The target is the Ribonuclease P protein component.

Target sequence: MLAGAHRITAGDDYKLVVRRGVRIVGPHLVTYLRRNPEKAPARFGFIVAKSIGGAVRRNRVRRRLKAASFALLGSTRPGTDVVIRALPSSTDAPWSILHAELSDALEKFQRTSGPSGAGKNQATIRLDR

Starting binder: SVEEIVERIPDMSEKELKKLLKELQKDKSIADKVLDEYLSRYAKQITPEVSEFLTELTIFLLQ

Structure prediction before any mutation:
Amino acid sequence: MLAGAHRITAGDDYKLVVRRGVRIVGPHLVTYLRRNPEKAPARFGFIVAKSIGGAVRRNRVRRRLKAASFALLGSTRPGTDVVIRALPSSTDAPWSILHAELSDALEKFQRTSGPSGAGKNQATIRLDR
Amino acid sequence: SVEEIVERIPDMSEKELKKLLKELQKDKSIADKVLDEYLSRYAKQITPEVSEFLTELTIFLLQ
């Protein structure tokens, strides 16, 4: 499971990632990514709005995104903050599709931010063709 | 309607976007739908002004 050290829980931390991070838009997820100035564990936060559906559906999406984040933790550089907004299409997507989409977003962010951690402010990138 | 709003965003000025942001902050349900629909359909049409609008809308919806 995704341990507390790898979770974003503070509202101000969510806001910082959304304001200052790179926005990567896929078919099922909008992923915001930002290099943490300190070398800390990678952290993940989740936004599952009421537009997604009822509480049961939202909780299922949230659990699936947490599981995908946990599976990708080993390939995520330390000092990376990730906020994931689920789009309505995510409710019916297979776990493997959500996992692949998040993986693609992480890979693109890590490539474009470079090894030294200099990322682009407030850029928007669309995954897929 | 949400669809009409979304279709207008690419052509809005910064001033018009700020006005729209204030109006959307009156109804979180509509704000959610506008945000998600725009990002789903128009991610390639994101100017700096639209990007700031989307960011502030997302921040509002976190509250």
């Amino acid at each position: 499971m995704l341990a507390g050290a790898h979770r974003i829980t503070a509202g101000d931390d969510y806001k910082l990632v959304v304001r200052r991070g790179v926005r990567i838009v896929g078919p099922h997820l909008v992923t915001y990514l930002r290099r943490n100035p300190e070398k800390a564990p990678a952290r993940f936060g989740f936004i599952v709005a009421k537009s997604i559906g009822g509480a049961v559906r939202r909780n299922r999406v949230r659990r699936r995104l947490k599981a995908a984040s946990f599976a990708l933790l080993g390939s995520t550089r330390p000092g990376t903050d990730v906020v994931i907004r689920a789009l309505p299409s995510s409710t019916d997507a297979p776990w493997s599709i959500l996992h692949a989409e998040l993986s693609d977003a992480l890979e693109k962010f890590q490539r474009t931010s470079g090894p030294s951690g200099a990322g682009k402010n407030q850029a928007t990138i669309r995954l897929d063709r | 309607s949400v669809e009409e709003i979304v279709e207008r965003i690419p052509d809005m000025s910064e001033k018009e976007l700020k006005k729209l942001l204030k109006e959307l902050q009156k109804d979180k349900s509509i704000a959610d739908k506008v945000l998600d629909e725009y990002l789903s359909r128009y991610a390639k049409q994101i100017t700096p002004e639209v990007s700031e609008f989307l960011t502030e809308l997302t921040i509002f919806l976190l509250q």

All structures and binding effects described here are predicted by computation, and none has been measured.

Is the binder replacement S40→T favourable or unfavourable for binding?

Favourable, by a large predicted margin. In helix 3, S40 makes a backbone hydrogen bond to the target's R126, whereas T40 only grazes the target's L87. Elsewhere, the binder's L39 loses contact with target V25 and R126, its Q63 settles against target K15, and its K44 comes close to the like charge of R126. These shifts do not readily explain the gain. This design becomes the reference, to which further replacements are applied.

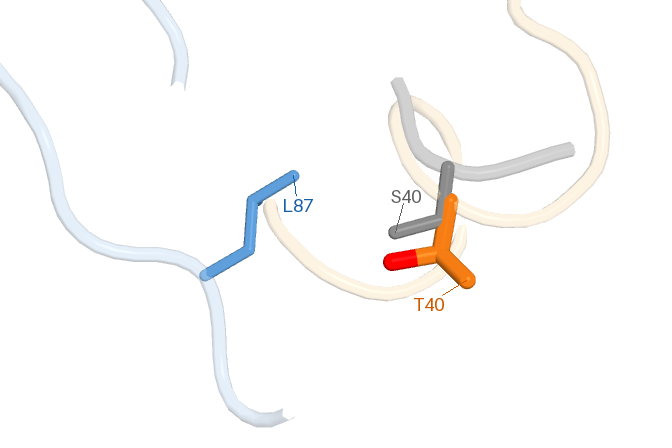
S40→T beside the target's L87, with the old side chain in gray, the new one in orange and target residues in blue. Here and below, any dashes link polar atoms that lie close in one sampled model; the discussion ignores those that don't recur across predictions.

Is the K33→E design a poorer binder than the reference?

Yes, it is predicted to be far poorer, and K33 stays. Neither residue makes a lasting target contact from this helix 3 position. The charge reversal may disturb the helix, which already carries the acidic D32, D36 and E37, but the contacts themselves offer no explanation.

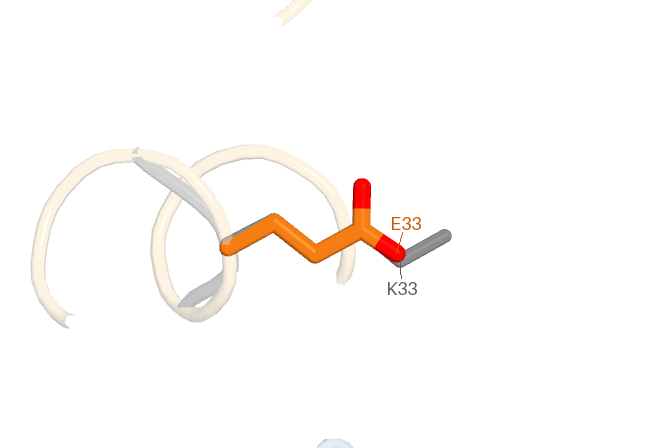
K33→E, with no target residue near enough to be drawn.

Would dropping A43→M from consideration mean missing a better binder?

No, drop it; predicted binding declines sharply. The binder's A43 sits in a loop and rests against the target's V25 and R126. Methionine keeps neither contact, and the neighbouring K44 also parts from R126. A small side chain probably lets this loop lie close to the target.

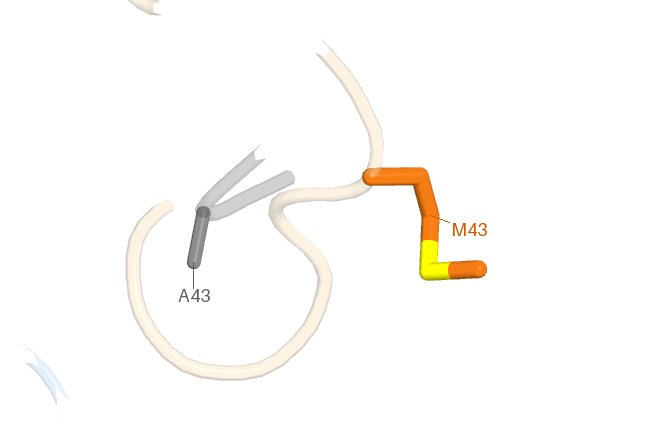
A43→M, with the old binder laid onto the new pose and no target residue near enough to be drawn.

State whether L35→F, A43→N and L61→P together are favourable or unfavourable for binding.

Strongly unfavourable in the prediction, so the reference stands. There, the binder's L35 lies against target R85, its L61 brushes the same arginine, and its A43 meets target V25 and R126. The new design cannot be placed reliably on the target. Proline may break helix 4, and the larger residues may crowd the interface, but their effects cannot be separated.

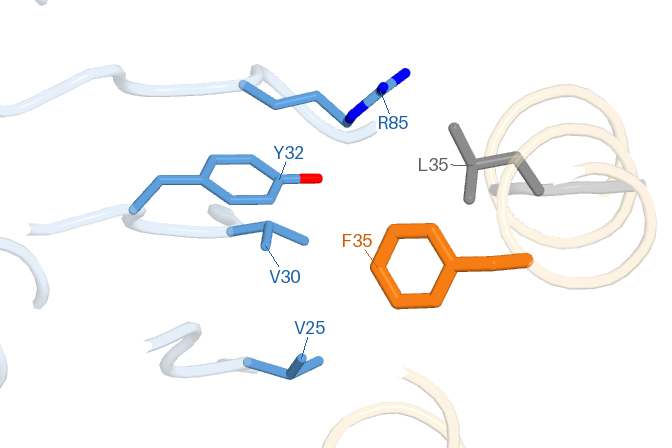
L35→F among the target's V25, V30, Y32 and R85.

Does combining L35→I, S51→D and Q63→R give a poorer binder than the reference?

Yes, a far poorer one by computation, and it is set aside. In the reference, the binder's S51 in helix 4 hydrogen-bonds to target R23, while its L35 and Q63 lean on target R85 and K15, respectively. Aspartate might seem to suit R23, whereas arginine could repel K15. With no dependable model of the new complex, neither idea can be checked.

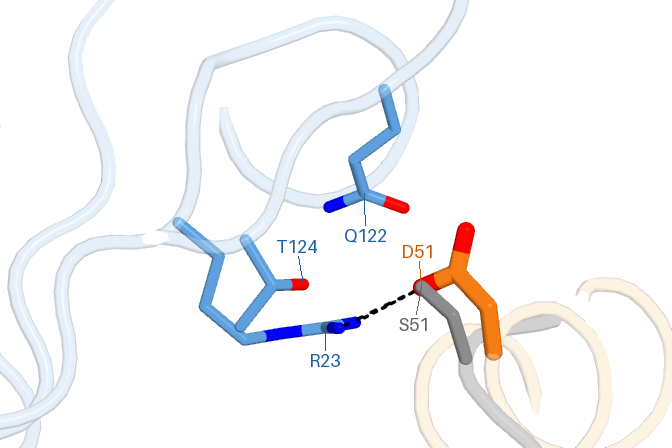
The binder's S51→D near the target's R23, Q122 and T124.

Would passing over the design with K44→G, E49→P and V50→I mean missing a better binder?

Yes, keep it; it is predicted to bind better and becomes the reference. The binder's K44 presses against target R126, bringing positive charges together, while G44 only skims that arginine. Relief of repulsion is a plausible reason for the gain. Binder positions 49 and 50 have no persistent target contact before or after, but proline can suit the start of a helix, here helix 4, so the credit may be shared.

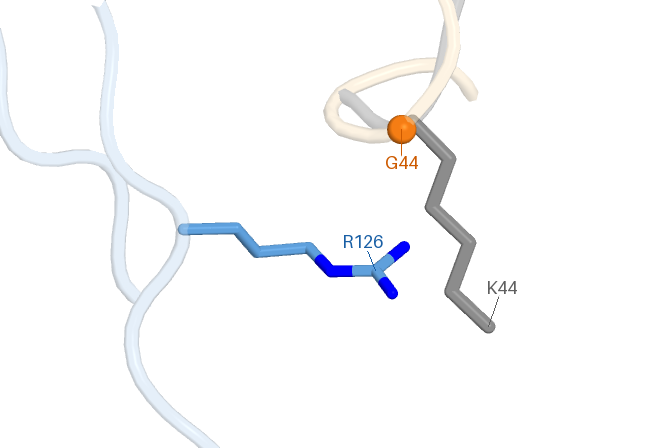
K44→G beside the target's R126.

Is the combination of A43→M, S51→W and L62→F favourable or unfavourable?

It is predicted to be highly unfavourable and is not carried forward. The reference uses A43 against target V25 and R126, S51 to hydrogen-bond with target R23, and L62 against target Y14, K15 and I47. Every replacement adds bulk, and no trustworthy bound arrangement emerges. A43→M has already fared badly alone, so this says little about the other two.

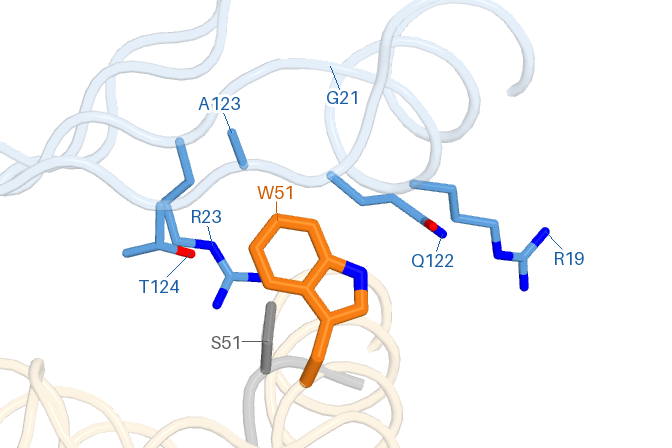
The binder's S51→W with the target's R19, G21, R23, Q122, A123 and T124.

Is the design with D32→N and L39→Y a poorer binder than the reference?

No, it is a better binder in the prediction, and both helix 3 replacements join the reference. L39 touches only the target's V30. Y39 spreads across target R23, V25, V30 and L87 and hydrogen-bonds to target R23 and Y32, its ring and hydroxyl suiting a partly nonpolar, partly polar surface. At binder position 32, a salt bridge to target R85 becomes a hydrogen bond. The binder's A43 and T55 lose their packing against target V25 and R19, respectively. Tyrosine is the likelier source of the gain, though it is never tested alone.

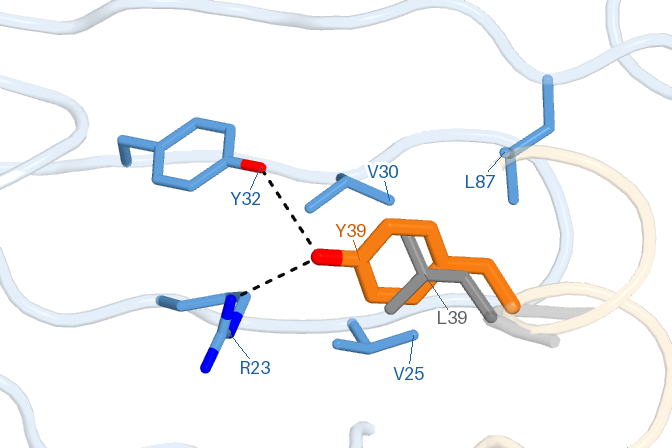
L39→Y among the target's R23, V25, V30, Y32 and L87.

If the design with D36→L and I59→M is discarded, is a better binder lost?

No, discard it; modelled binding falls steeply. From helix 3, D36 forms a salt bridge with target R85, hydrogen-bonds to target S51 and lies against target L87 and P88. Leucine retains only the P88 contact. The binder's N32 and L35 also lose R85, and its Y39 loses the bond to target Y32, although its T58 gains one to R85. In helix 4, M59 meets target K15, V18 and R19 just as I59 does, which points to the missing aspartate as the main cause.

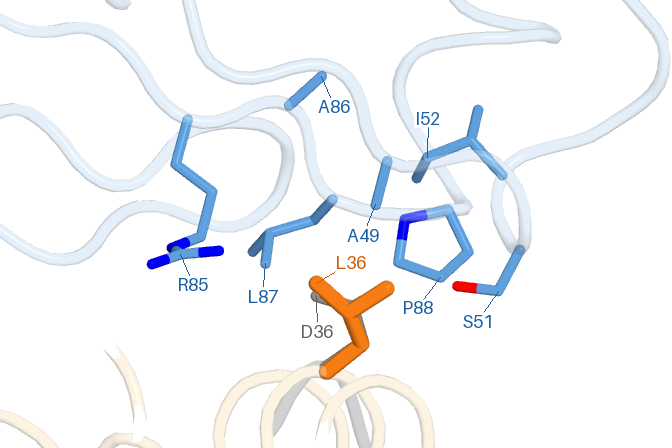
D36→L with target residues including S51, R85, L87 and P88.

State whether Y38→F with P49→A is favourable or unfavourable for binding.

Neither; the pair looks neutral in the prediction, and the reference is unchanged. These binder positions, in helices 3 and 4, have no regular partner on the target in either design. The result suggests that proline at 49 is not essential to the earlier gain.

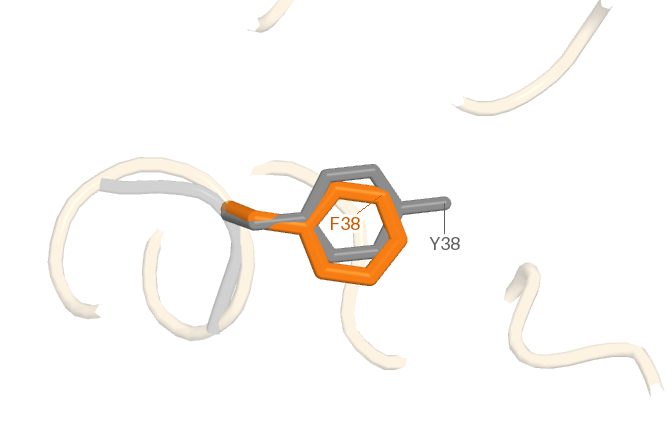
Y38→F, with no target residue within drawing range.

Do L54→R, L61→A and Q63→K together make a poorer binder?

Yes, binding is expected to be far weaker, and none is kept. In the reference, these binder residues only brush target R23, R85 and K15, respectively. The new design's placement is uncertain. Added positive charge near basic target residues could be to blame, as could the loss of leucines that may support helix 4.

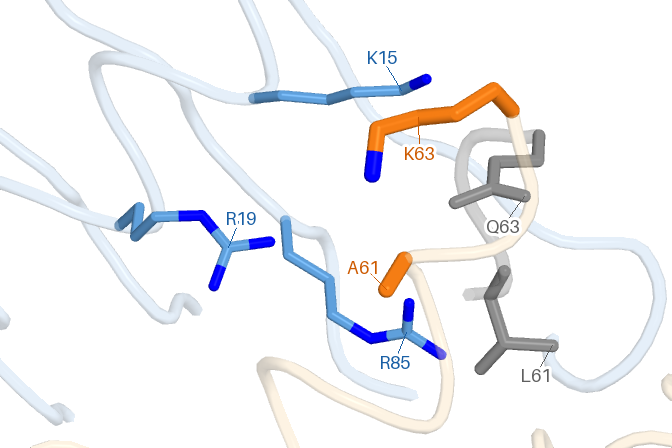
Q63→K and L61→A, laid onto the reference pose, near the target's K15, R19 and R85.

Would leaving out the design with G44→W and T58→R mean overlooking a better binder?

No, leave it out; computed binding is much worse. The binder's G44 lightly touches target R126, and its T58 in helix 4 sits against target V18. The new contacts cannot be modelled with confidence. Tryptophan may restrict the loop, while arginine may be too long and too positive for a site near target R23.

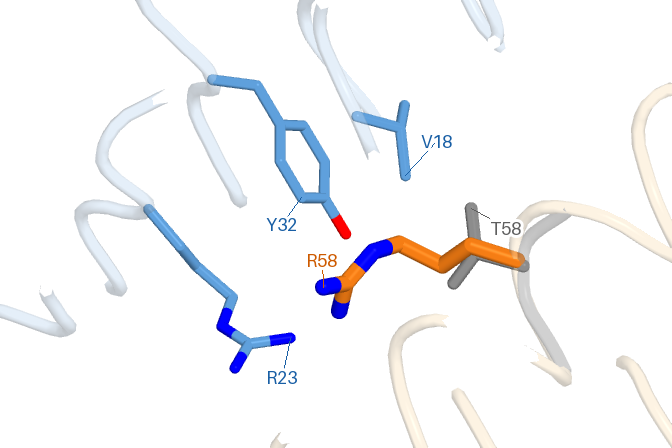
T58→R, laid onto the reference pose, with the target's V18, R23 and Y32.

Are S29→D, E37→R and L62→I jointly favourable or unfavourable?

Neither; predicted binding is about the same, and the reference stays. Binder positions 29 and 37 in helix 3 hold no stable target contact with either side chain. Near the end of helix 4, I62 meets target Y14, K15 and I47 as leucine does, consistent with their similar size and nonpolar character.

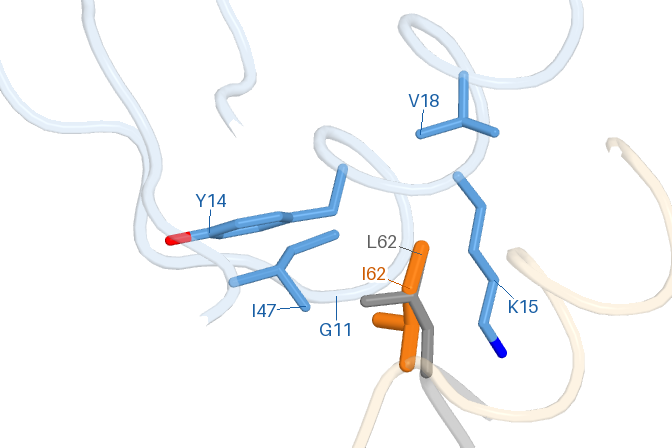
L62→I in the combined design, with the target's G11, Y14, K15, V18 and I47.

Is the design with L62→I alone a poorer binder than the reference?

No, it is predicted to be equivalent, and L62 is retained. The contacts with target Y14, K15 and I47 again persist. This isolates the replacement and suggests that it was not masking a sizeable effect of S29→D and E37→R.

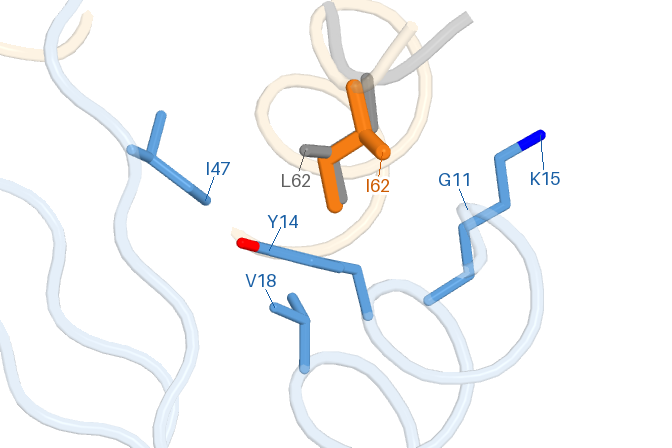
L62→I alone, with the target's G11, Y14, K15, V18 and I47.

Would rejecting the combination of K33→A, L35→W and I46→W cost a better binder?

No, reject it; predicted binding drops a long way. In the reference, K33 grazes target S51, L35 rests on target R85, and the loop residue I46 meets target T124. The new design has no convincing position on the target. The tryptophans may be too bulky, but losing K33 may also matter, given the K33→E result.

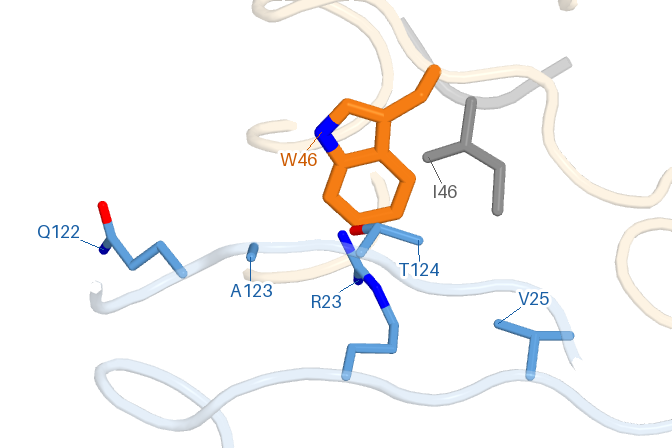
I46→W, laid onto the reference pose, near the target's R23, V25, Q122, A123 and T124.

State whether the set I5→T, S29→D and E56→K is favourable or unfavourable.

Neither; it computes as neutral and is not adopted. Binder positions 5, in helix 1, and 29 have no lasting target contact before or after. In helix 4, E56 forms a salt bridge with target R19, while K56 finds no steady partner. That bridge appears dispensable, perhaps because water competes well for surface charges.

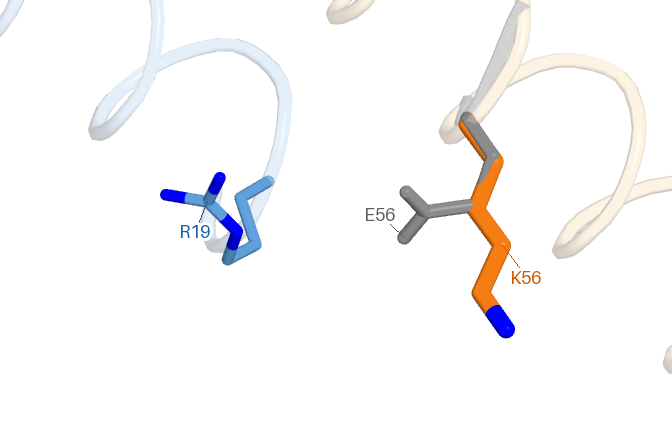
E56→K beside the target's R19.

Is the design with E7→D and Y42→H a poorer binder than the reference?

No, it is modelled as an equivalent binder, so the reference remains. Binder position 7 in helix 1 and position 42 in a loop make no sustained target contact in either form, which fits the lack of change.

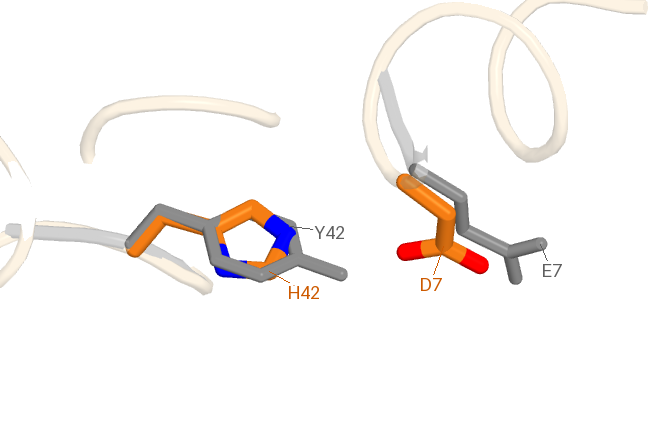
E7→D and Y42→H, with no target residue close enough to appear.

The best design overall carries S40→T, K44→G, E49→P, V50→I, D32→N and L39→Y. It is predicted to bind far better than the starting binder, and its interface is modelled with confidence.

Final binder: SVEEIVERIPDMSEKELKKLLKELQKDKSIANKVLDEYYTRYAGQITPPISEFLTELTIFLLQ

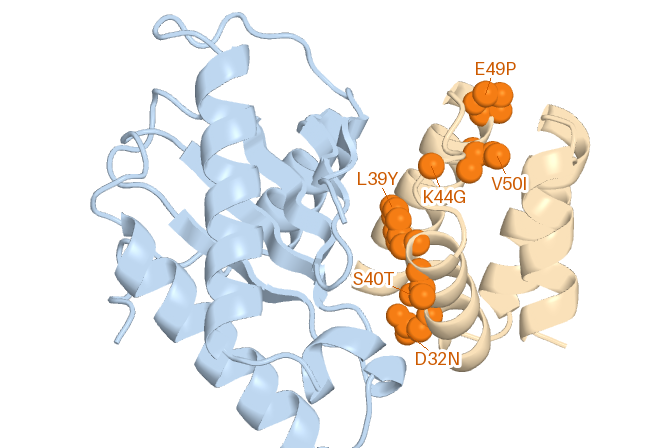
The whole final complex, with the target in pale blue, the binder in pale orange and side chains that differ from the start as orange spheres.

The predictions favour a binder that meets this arginine-rich surface with helices 3 and 4 and the loop between them. In helix 3, they favour aspartate at 36 to pair with target R85, supported by a hydrogen-bonding residue at 32 and leucine at 35. Tyrosine at 39 supplies both packing and hydrogen bonds across the target's strands. Threonine at 40 and lysine at 33 are also preferred, for reasons the contacts leave open.

In the binder's loop, the favoured residues are small at 43 and 44, with isoleucine at 46 against target T124. In helix 4, the small polar S51 and T55 hydrogen-bond to target R23, T58 and I59 cover target V18, and either leucine or isoleucine at 62 fits against target Y14, K15 and I47.

The predictions argue against methionine at binder position 43, glutamate at 33 and, probably, a nonpolar residue at 36. Bulky aromatics at 35, 44, 46 or 51, proline late in helix 4, and added positive charge at 54, 58 or 63 also look risky, although these appear only in combination with other replacements.